Side-chain swaps in a minibinder against a Bradyrhizobium FMN reductase-like protein

The surface covered by the binder is a largely helical patch on the NADPH-dependent FMN reductase-like domain-containing protein of Bradyrhizobium macuxiense. It offers a leucine and a histidine for packing, bordered by charged side chains. The binder has 63 residues arranged in three helices.

Target sequence: MLGLSGNTTRPSKTRTLVEHVLKQVEHTYGAAGRLVDLADMLPELGTTYDRRNLNGQLASIIEDIETADLLVVGTPVYKGSFAGLLKHLIDLLDPLMLRGTPVVLVATGGGERHALVVEHQLRPLFGFFMAHAMPIAIYASERDFEGGHLTAASILGRIEDCVKDLEPWMPPLLQQSKEPTSRT

Starting binder: GAEELHRLAQALLAAEDLEEERKYLDRLMDFVEENPESAGPHYRYYMEALRDIRAELDEEAAQ

Predicted complex (target, then binder):
């Protein structure tokens, strides 16, 4: 599985939120994950305008995104939307490679006004790819963090609920140690 | 259903002042309450987000 965070600098609340989702999948199912952010792709991402010019680390990361068995994608909210450089990266992806791929969507912003960016701006991007964007997405505002750490119980609980829904995509071996998932 | 929910949400995100924001938030909340399936299988998380937005707008209006 691969976490992709739309931050260009560190530390980042977005990157922390993506990491918590990856850690919850690892804890629940024993799956190994990798976390990349846009800071890992700069400056090359900013100077690559055509998929045919992909090379080096950027080409490797794009291949890893396109072939991931699970994606966790997060964005900071910039100017009321997803990060522009994240959209640029998404524009370099092969539109056919994410069909049916499970995607967990997350975002972070300064206040609650931007919570709808996940559902109404970020989710439609992955709908274009025919990805399986998970029904539970996670938005965390600045108040959900203390000292750069995710602390809000409601957000941590939502991450747990989101990750439980991933069971159909997890290897059968990993599911042997778990209680069956149920809904009420 | 979902197309109208999306239209209202985009109008809320694009709103330029508190009056417009509250107008579209109220319409969106009413629509979701009347059409809970339009917010997907986890509409309660969607409604929680809308209530948090309302609380933030109420705080700003009190300033």
């Amino acid at each position: 599985m691969l976490g992709l965070s739309g931050n260009t600098t560190r530390p980042s609340k977005t990157r922390t939120l993506v990491e918590h989702v990856l850690k919850q999948v690892e804890h629940t199912y024993g799956a190994a994950g990798r976390l990349v952010d846009l800071a890992d792709m700069l400056p090359e991402l900013g100077t690559t305008y055509d998929r045919r010019n992909l090379n080096g680390q950027l080409a490797s990361i794009i291949e890893d995104i396109e072939t991931a068995d699970l994606l966790v994608v997060g964005t900071p909210v910039y100017k009321g939307s997803f990060a522009g450089l994240l959209k640029h990266l998404i524009d370099l992806l092969d539109p056919l490679m994410l069909r049916g791929t499970p995607v967990v969507l997350v975002a972070t912003g300064g206040g609650e006004r931007h919570a709808l960016v996940v559902e109404h701006q970020l989710r439609p991007l992955f709908g274009f790819f025919m990805a399986h964007a998970m029904p539970i997405a996670i938005y965390a505002s600045e108040r959900d963090f203390e000292g750069g750490h995710l602390t809000a119980a409601s957000i941590l609980g939502r991450i747990e609920d989101c990750v439980k829904d991933l069971e159909p995509w997890m290897p059968p071996l990993l599911q042997q140690s778990k209680e069956p998932t149920s809904r009420t | 259903g979902a197309e109208e929910l999306h239209r209202l949400a985009q109008a809320l995100l694009a709103a330029e002042d508190l009056e417009e924001e509250r107008k579209y938030l109220d319409r969106l909340m009413d629509f979701v309450e009347e059409n809970p399936e339009s917010a997907g299988p986890h509409y309660r998380y969607y409604m929680e987000a809308l209530r948090d937005i309302r609380a933030e707008l109420d705080e700003e209006a009190a300033q």

At the start, L5, H6, A9 and Q10 of binder helix 1 gather around target H120. Binder helix 3 covers target L116 and reaches toward E112, R113 and R158. All structures and outcomes here are a model's predictions, plausible but untested by experiment. Each mutant is made from the running best and compared with it.

1. L28F + E56D ranks far lower than the starting design. Binder L28, in helix 2, only grazes target L116, while E56, in helix 3, hydrogen-bonds to the backbone of target E112 and R113. The mutant cannot be placed reliably on the target. Aspartate may be too short to reach that backbone, or phenylalanine may crowd the binder's helices.

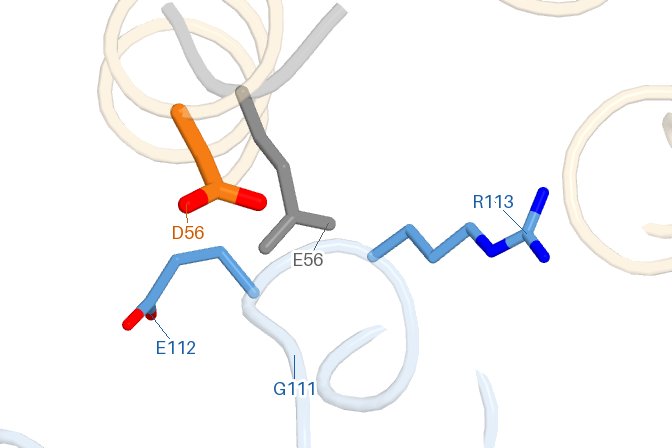
E56D beside target G111, E112 and R113, with the old side chain gray, the new one orange and target residues blue. Dashes in these pictures mark polar contacts in a single prediction; only those that persist from model to model count as bonds in the text.

2. A49S + E60M ranks about level, so the starting design stays. Both swaps lie in helix 3. Serine, like the alanine it replaces, only brushes the target near A115. Methionine trades a salt bridge with target R113 for packing against it, which suggests that this charge pair is dispensable.

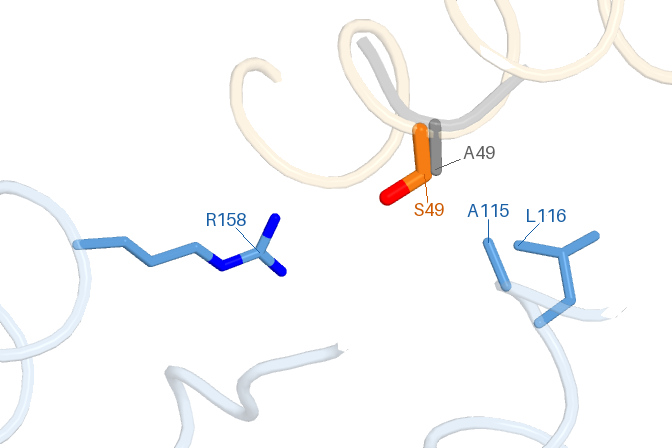
A49S with target A115, L116 and R158.

3. For L28R + D52R, the predicted effect is strongly negative. Binder D52, in helix 3, sits near the like charge of target E112, so arginine might seem a natural partner, but target R143 and R158 are also nearby. With no dependable placement of the mutant, repulsion there and the cost of charging the formerly hydrophobic binder position 28 both remain possible causes.

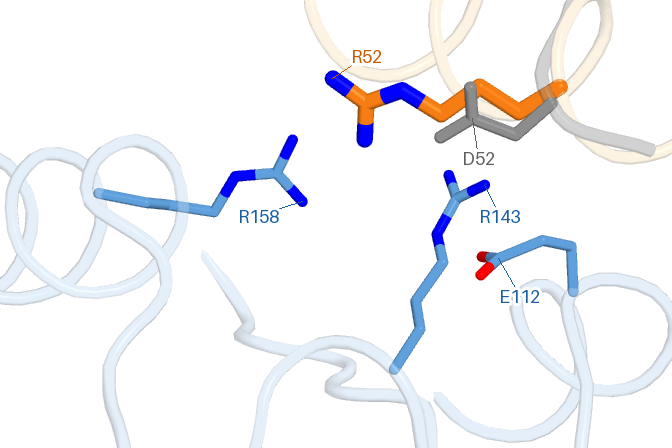
D52R laid onto the earlier design's pose, with target E112, R143 and R158.

4. Y45R + L50E is inferior by the score. In binder helix 3, Y45 rests against target I136 and R158 and hydrogen-bonds to D161, while L50 touches target L116. The new contacts are uncertain, but both swaps put charges where uncharged side chains provide packing, probably a poor exchange.

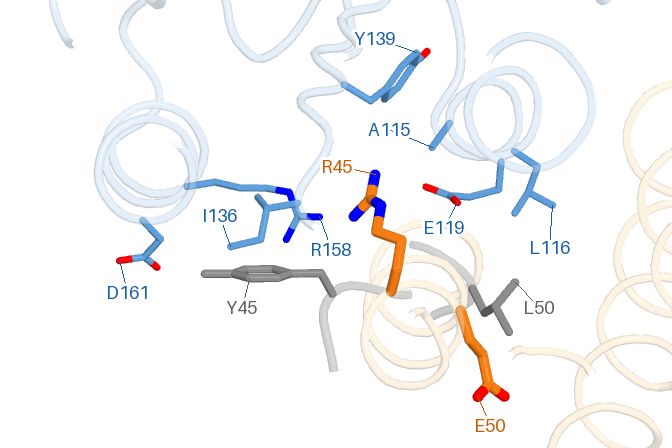
Y45R + L50E among target A115, L116, E119, I136, Y139, R158 and D161.

5. H6L + L13I is computed to be highly unfavorable. In helix 1, binder H6 hydrogen-bonds to target H120, and L13 lies against target L116 and Q121. Leucine cannot supply the histidine's hydrogen bond, and isoleucine changes the shape of a hydrophobic contact. No trustworthy complex emerges, and this pair alone cannot tell us which swap is responsible.

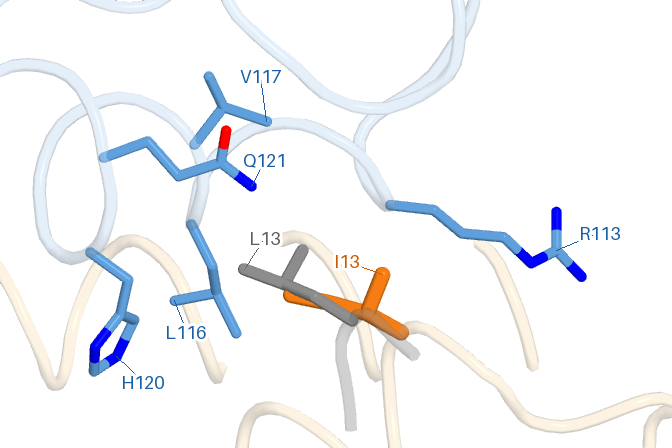
L13I with target R113, L116, V117, H120 and Q121.

6. A14N + A61E ranks higher and becomes the running best. Neither position, in binder helices 1 and 3 respectively, makes lasting contact with the target before or after. Elsewhere, binder L12 gains a backbone hydrogen bond to target R113 and packing on L116, and binder L13 meets target H114. The salt bridge from binder E21 to target R113 is lost, as is some loop packing. A small shift in how the binder sits is plausible, but the contacts do not show how either swap would cause it.

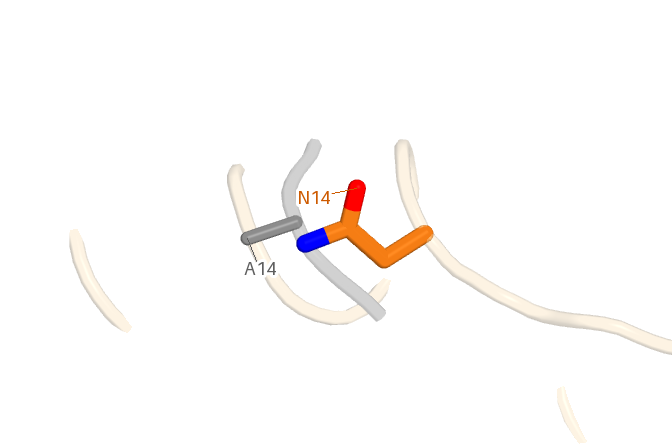
A14N, with no target residue close enough to be drawn.

7. The predicted effect of Q10Y + H42E is negative. In the running best, binder loop residue H42 hydrogen-bonds to target E119 and lies against R123 and P135. Glutamate loses that bond and approaches the like charge of target D165. In helix 1, tyrosine gives up the light touch of Q10 on target Q121, and the recently gained contacts of binder L12 disappear. Any of these changes could contribute.

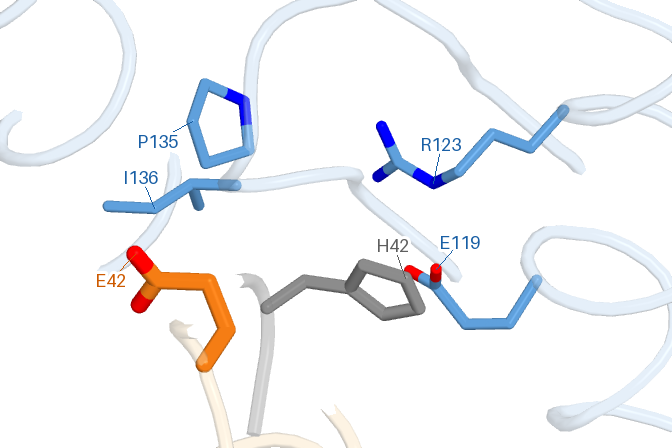
H42E with target E119, R123, P135 and I136.

8. D52Y + E56T is far inferior by the score. In the running best, binder D52 forms a salt bridge with target R158, while binder E56 pairs with target R143 and bonds to the E112 backbone. The mutant lacks both charges and finds no convincing position. The two acids, taken together, seem worth their closeness to the negative side chain of target E112.

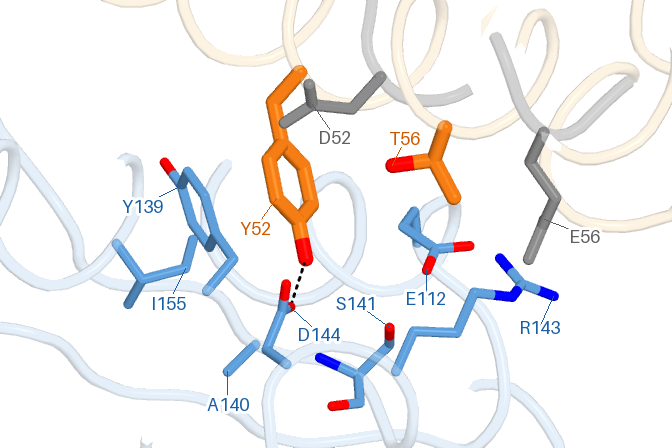
D52Y + E56T with target E112, Y139, S141, R143, D144 and their neighbors.

9. H6R + A62E ranks lower. Binder H6 both packs against target H120 and hydrogen-bonds to it, whereas arginine hardly reaches it. Position 62, at the end of binder helix 3, has no persistent target contact in either form. The likelier cause is therefore the loss of the compact histidine ring.

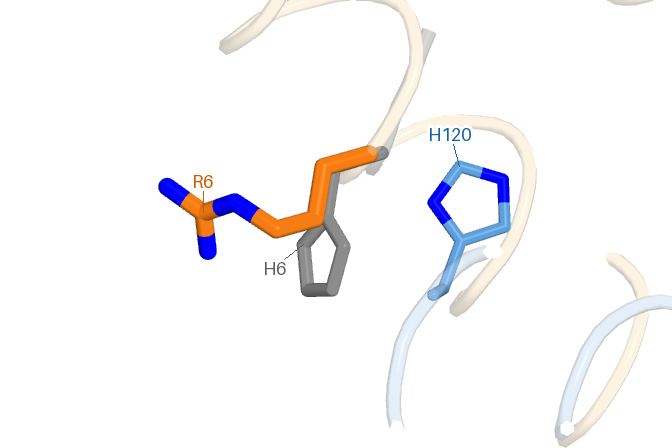
H6R beside target H120.

10. A9Y + E56R is computed to be strongly unfavorable. Binder R56 gains salt bridges with target E112 and D144, but gives up the hydrogen bond to the E112 backbone and faces the like charge of R143. Binder Y9 reaches target L116 as well as H120, while L5 loses its packing and H6 its hydrogen bond with that histidine. The large ring may displace its neighbors. New contacts need not repay the loss of old ones.

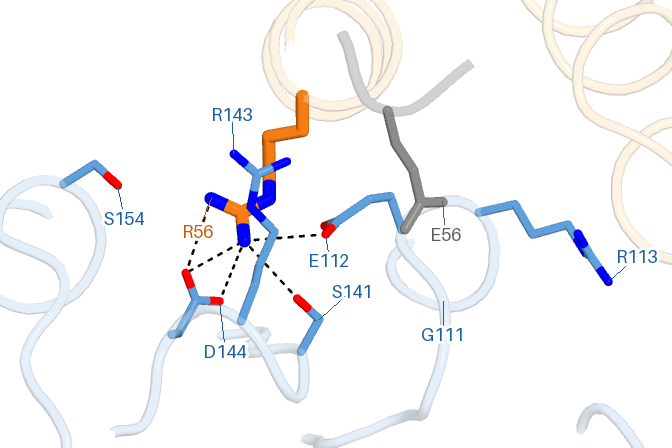
E56R with target G111, E112, R113, S141, R143, D144 and S154.

11. L13I alone is superior by the score and joins the running best. Binder L13 touches target H114 and L116; isoleucine, branched closer to the backbone, fits against G80, L116 and V117. Binder Q10 also gains a hydrogen bond to target Q121, and binder E21 and L50 recover their salt bridge with R113 and packing on L116, respectively. Better shape matching is the likely reason. This points to H6L as the problem in mutant 5, although the background there is different.

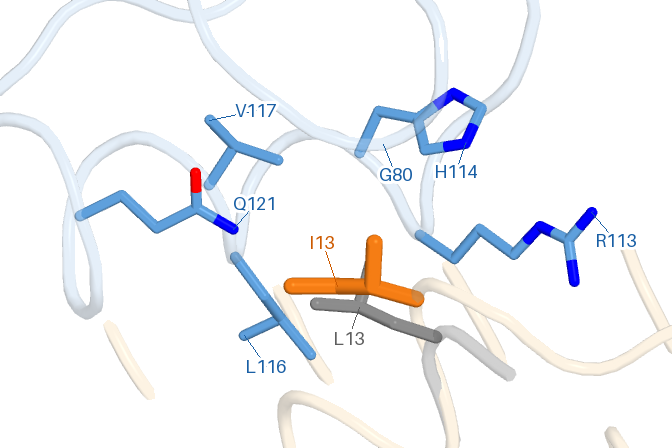
L13I with target G80, R113, H114, L116, V117 and Q121.

12. With Q10M, the predicted effect is negative. Methionine still lies against target Q121 but does not reproduce the hydrogen bond of binder Q10. Because this swap stands alone, it suggests that the polar amide matters here, beyond simply filling the space.

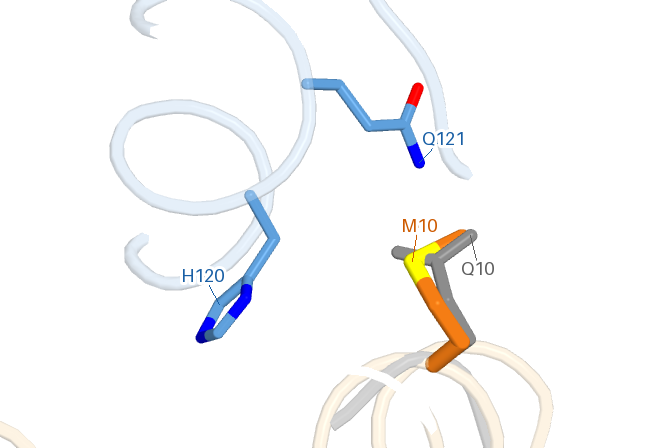
Q10M beside target H120 and Q121.

13. A2W + A49I is computed to be favorable, and both swaps are carried forward. Near the start of helix 1, tryptophan reaches target H120, which alanine does not. In helix 3, isoleucine turns a glancing contact with target A115 into packing against A115, L116 and E119. Binder Y45 also exchanges contact with target I136 for a hydrogen bond to the A137 backbone. Both larger side chains plausibly fill unused space, but their contributions cannot be separated.

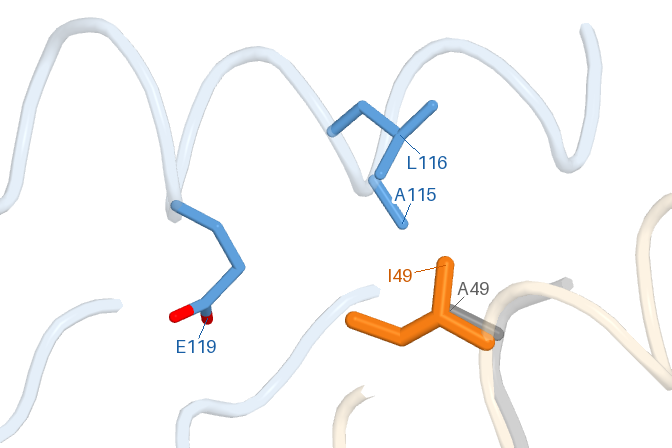
A49I with target A115, L116 and E119.

14. L12Y + E59K ranks far lower. In helix 1, tyrosine touches target R113 and L116 but lacks the backbone hydrogen bond that binder L12 makes to R113. In helix 3, lysine abolishes the salt bridge between binder E59 and target R143. Binder A15 also loses its backbone bond to R113, and Y45 and E48 lose their packing and salt bridge with target R158. Poorer engagement of these arginines may explain the drop, whichever swap drives it.

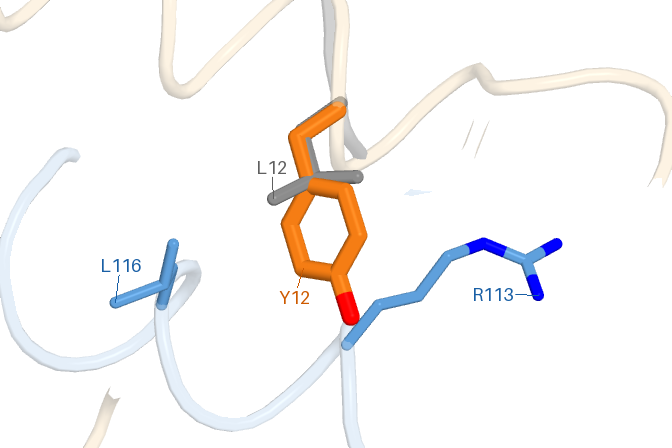
L12Y beside target R113 and L116.

15. By the score, A9I + Q10G is greatly inferior. Binder I9 still touches target H120, but W2 and L5 no longer pack there and H6 loses its hydrogen bond. As with tyrosine at position 9, extra bulk may wedge the helix away. Glycine also removes the bond to target Q121 and may weaken binder helix 1, so the cause could be shared.

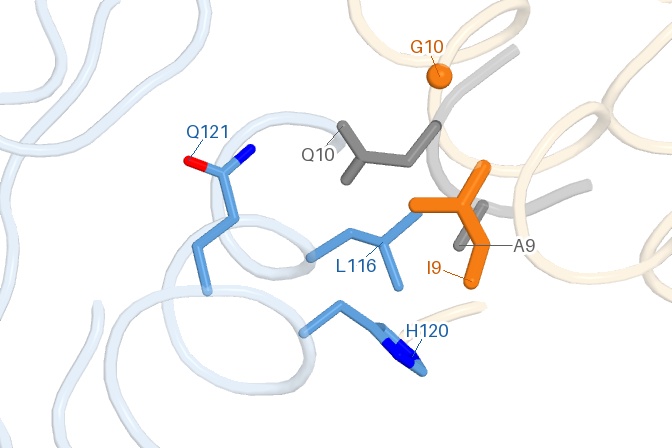
A9I + Q10G with target L116, H120 and Q121.

The overall best is mutant 13, which carries A2W + L13I + A14N + A49I + A61E. It ranks far higher than the start, and its interface is predicted with moderate confidence.

Final binder: GWEELHRLAQALINAEDLEEERKYLDRLMDFVEENPESAGPHYRYYMEILRDIRAELDEEEAQ

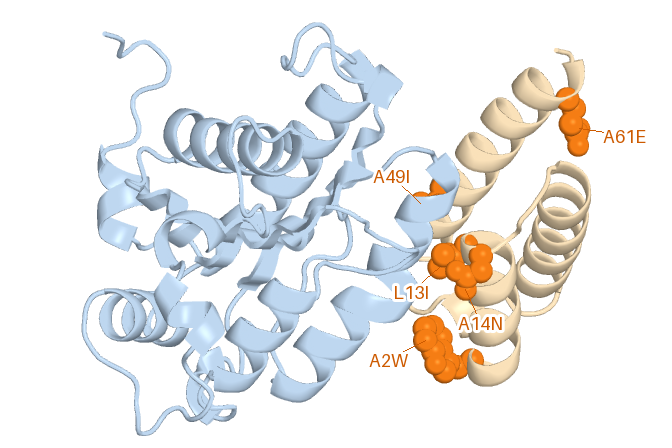
The whole final complex, with the target pale blue, the binder pale orange and side chains that differ from the start as orange spheres.

What, then, does this target want? The predictions favor enclosing target H120 with binder W2, L5, H6, A9 and Y46, keeping a hydrogen-bonding histidine at 6 and probably a small residue at 9. Next to these, glutamine at 10 is preferred for bonding to target Q121. Around target L116 they favor well-fitted hydrophobic side chains: L12, I13, I49 and I53, with the clearest evidence for I13. At the edges, the favored design retains H42 and Y45, along with acids at 48, 52 and 59 facing target R158 and R143, and a glutamate at 56 reaching the E112 backbone. Binder N14 and E61 are favored as a pair, for no evident direct reason.

The predictions argue against removing the hydrogen-bonding groups at binder positions 6 and 10. More tentatively, since the evidence comes from paired swaps, they also disfavor bulk at 9, tyrosine at 12, replacing L28, charging 42, 45 or 50, and giving up D52, E56 or E59.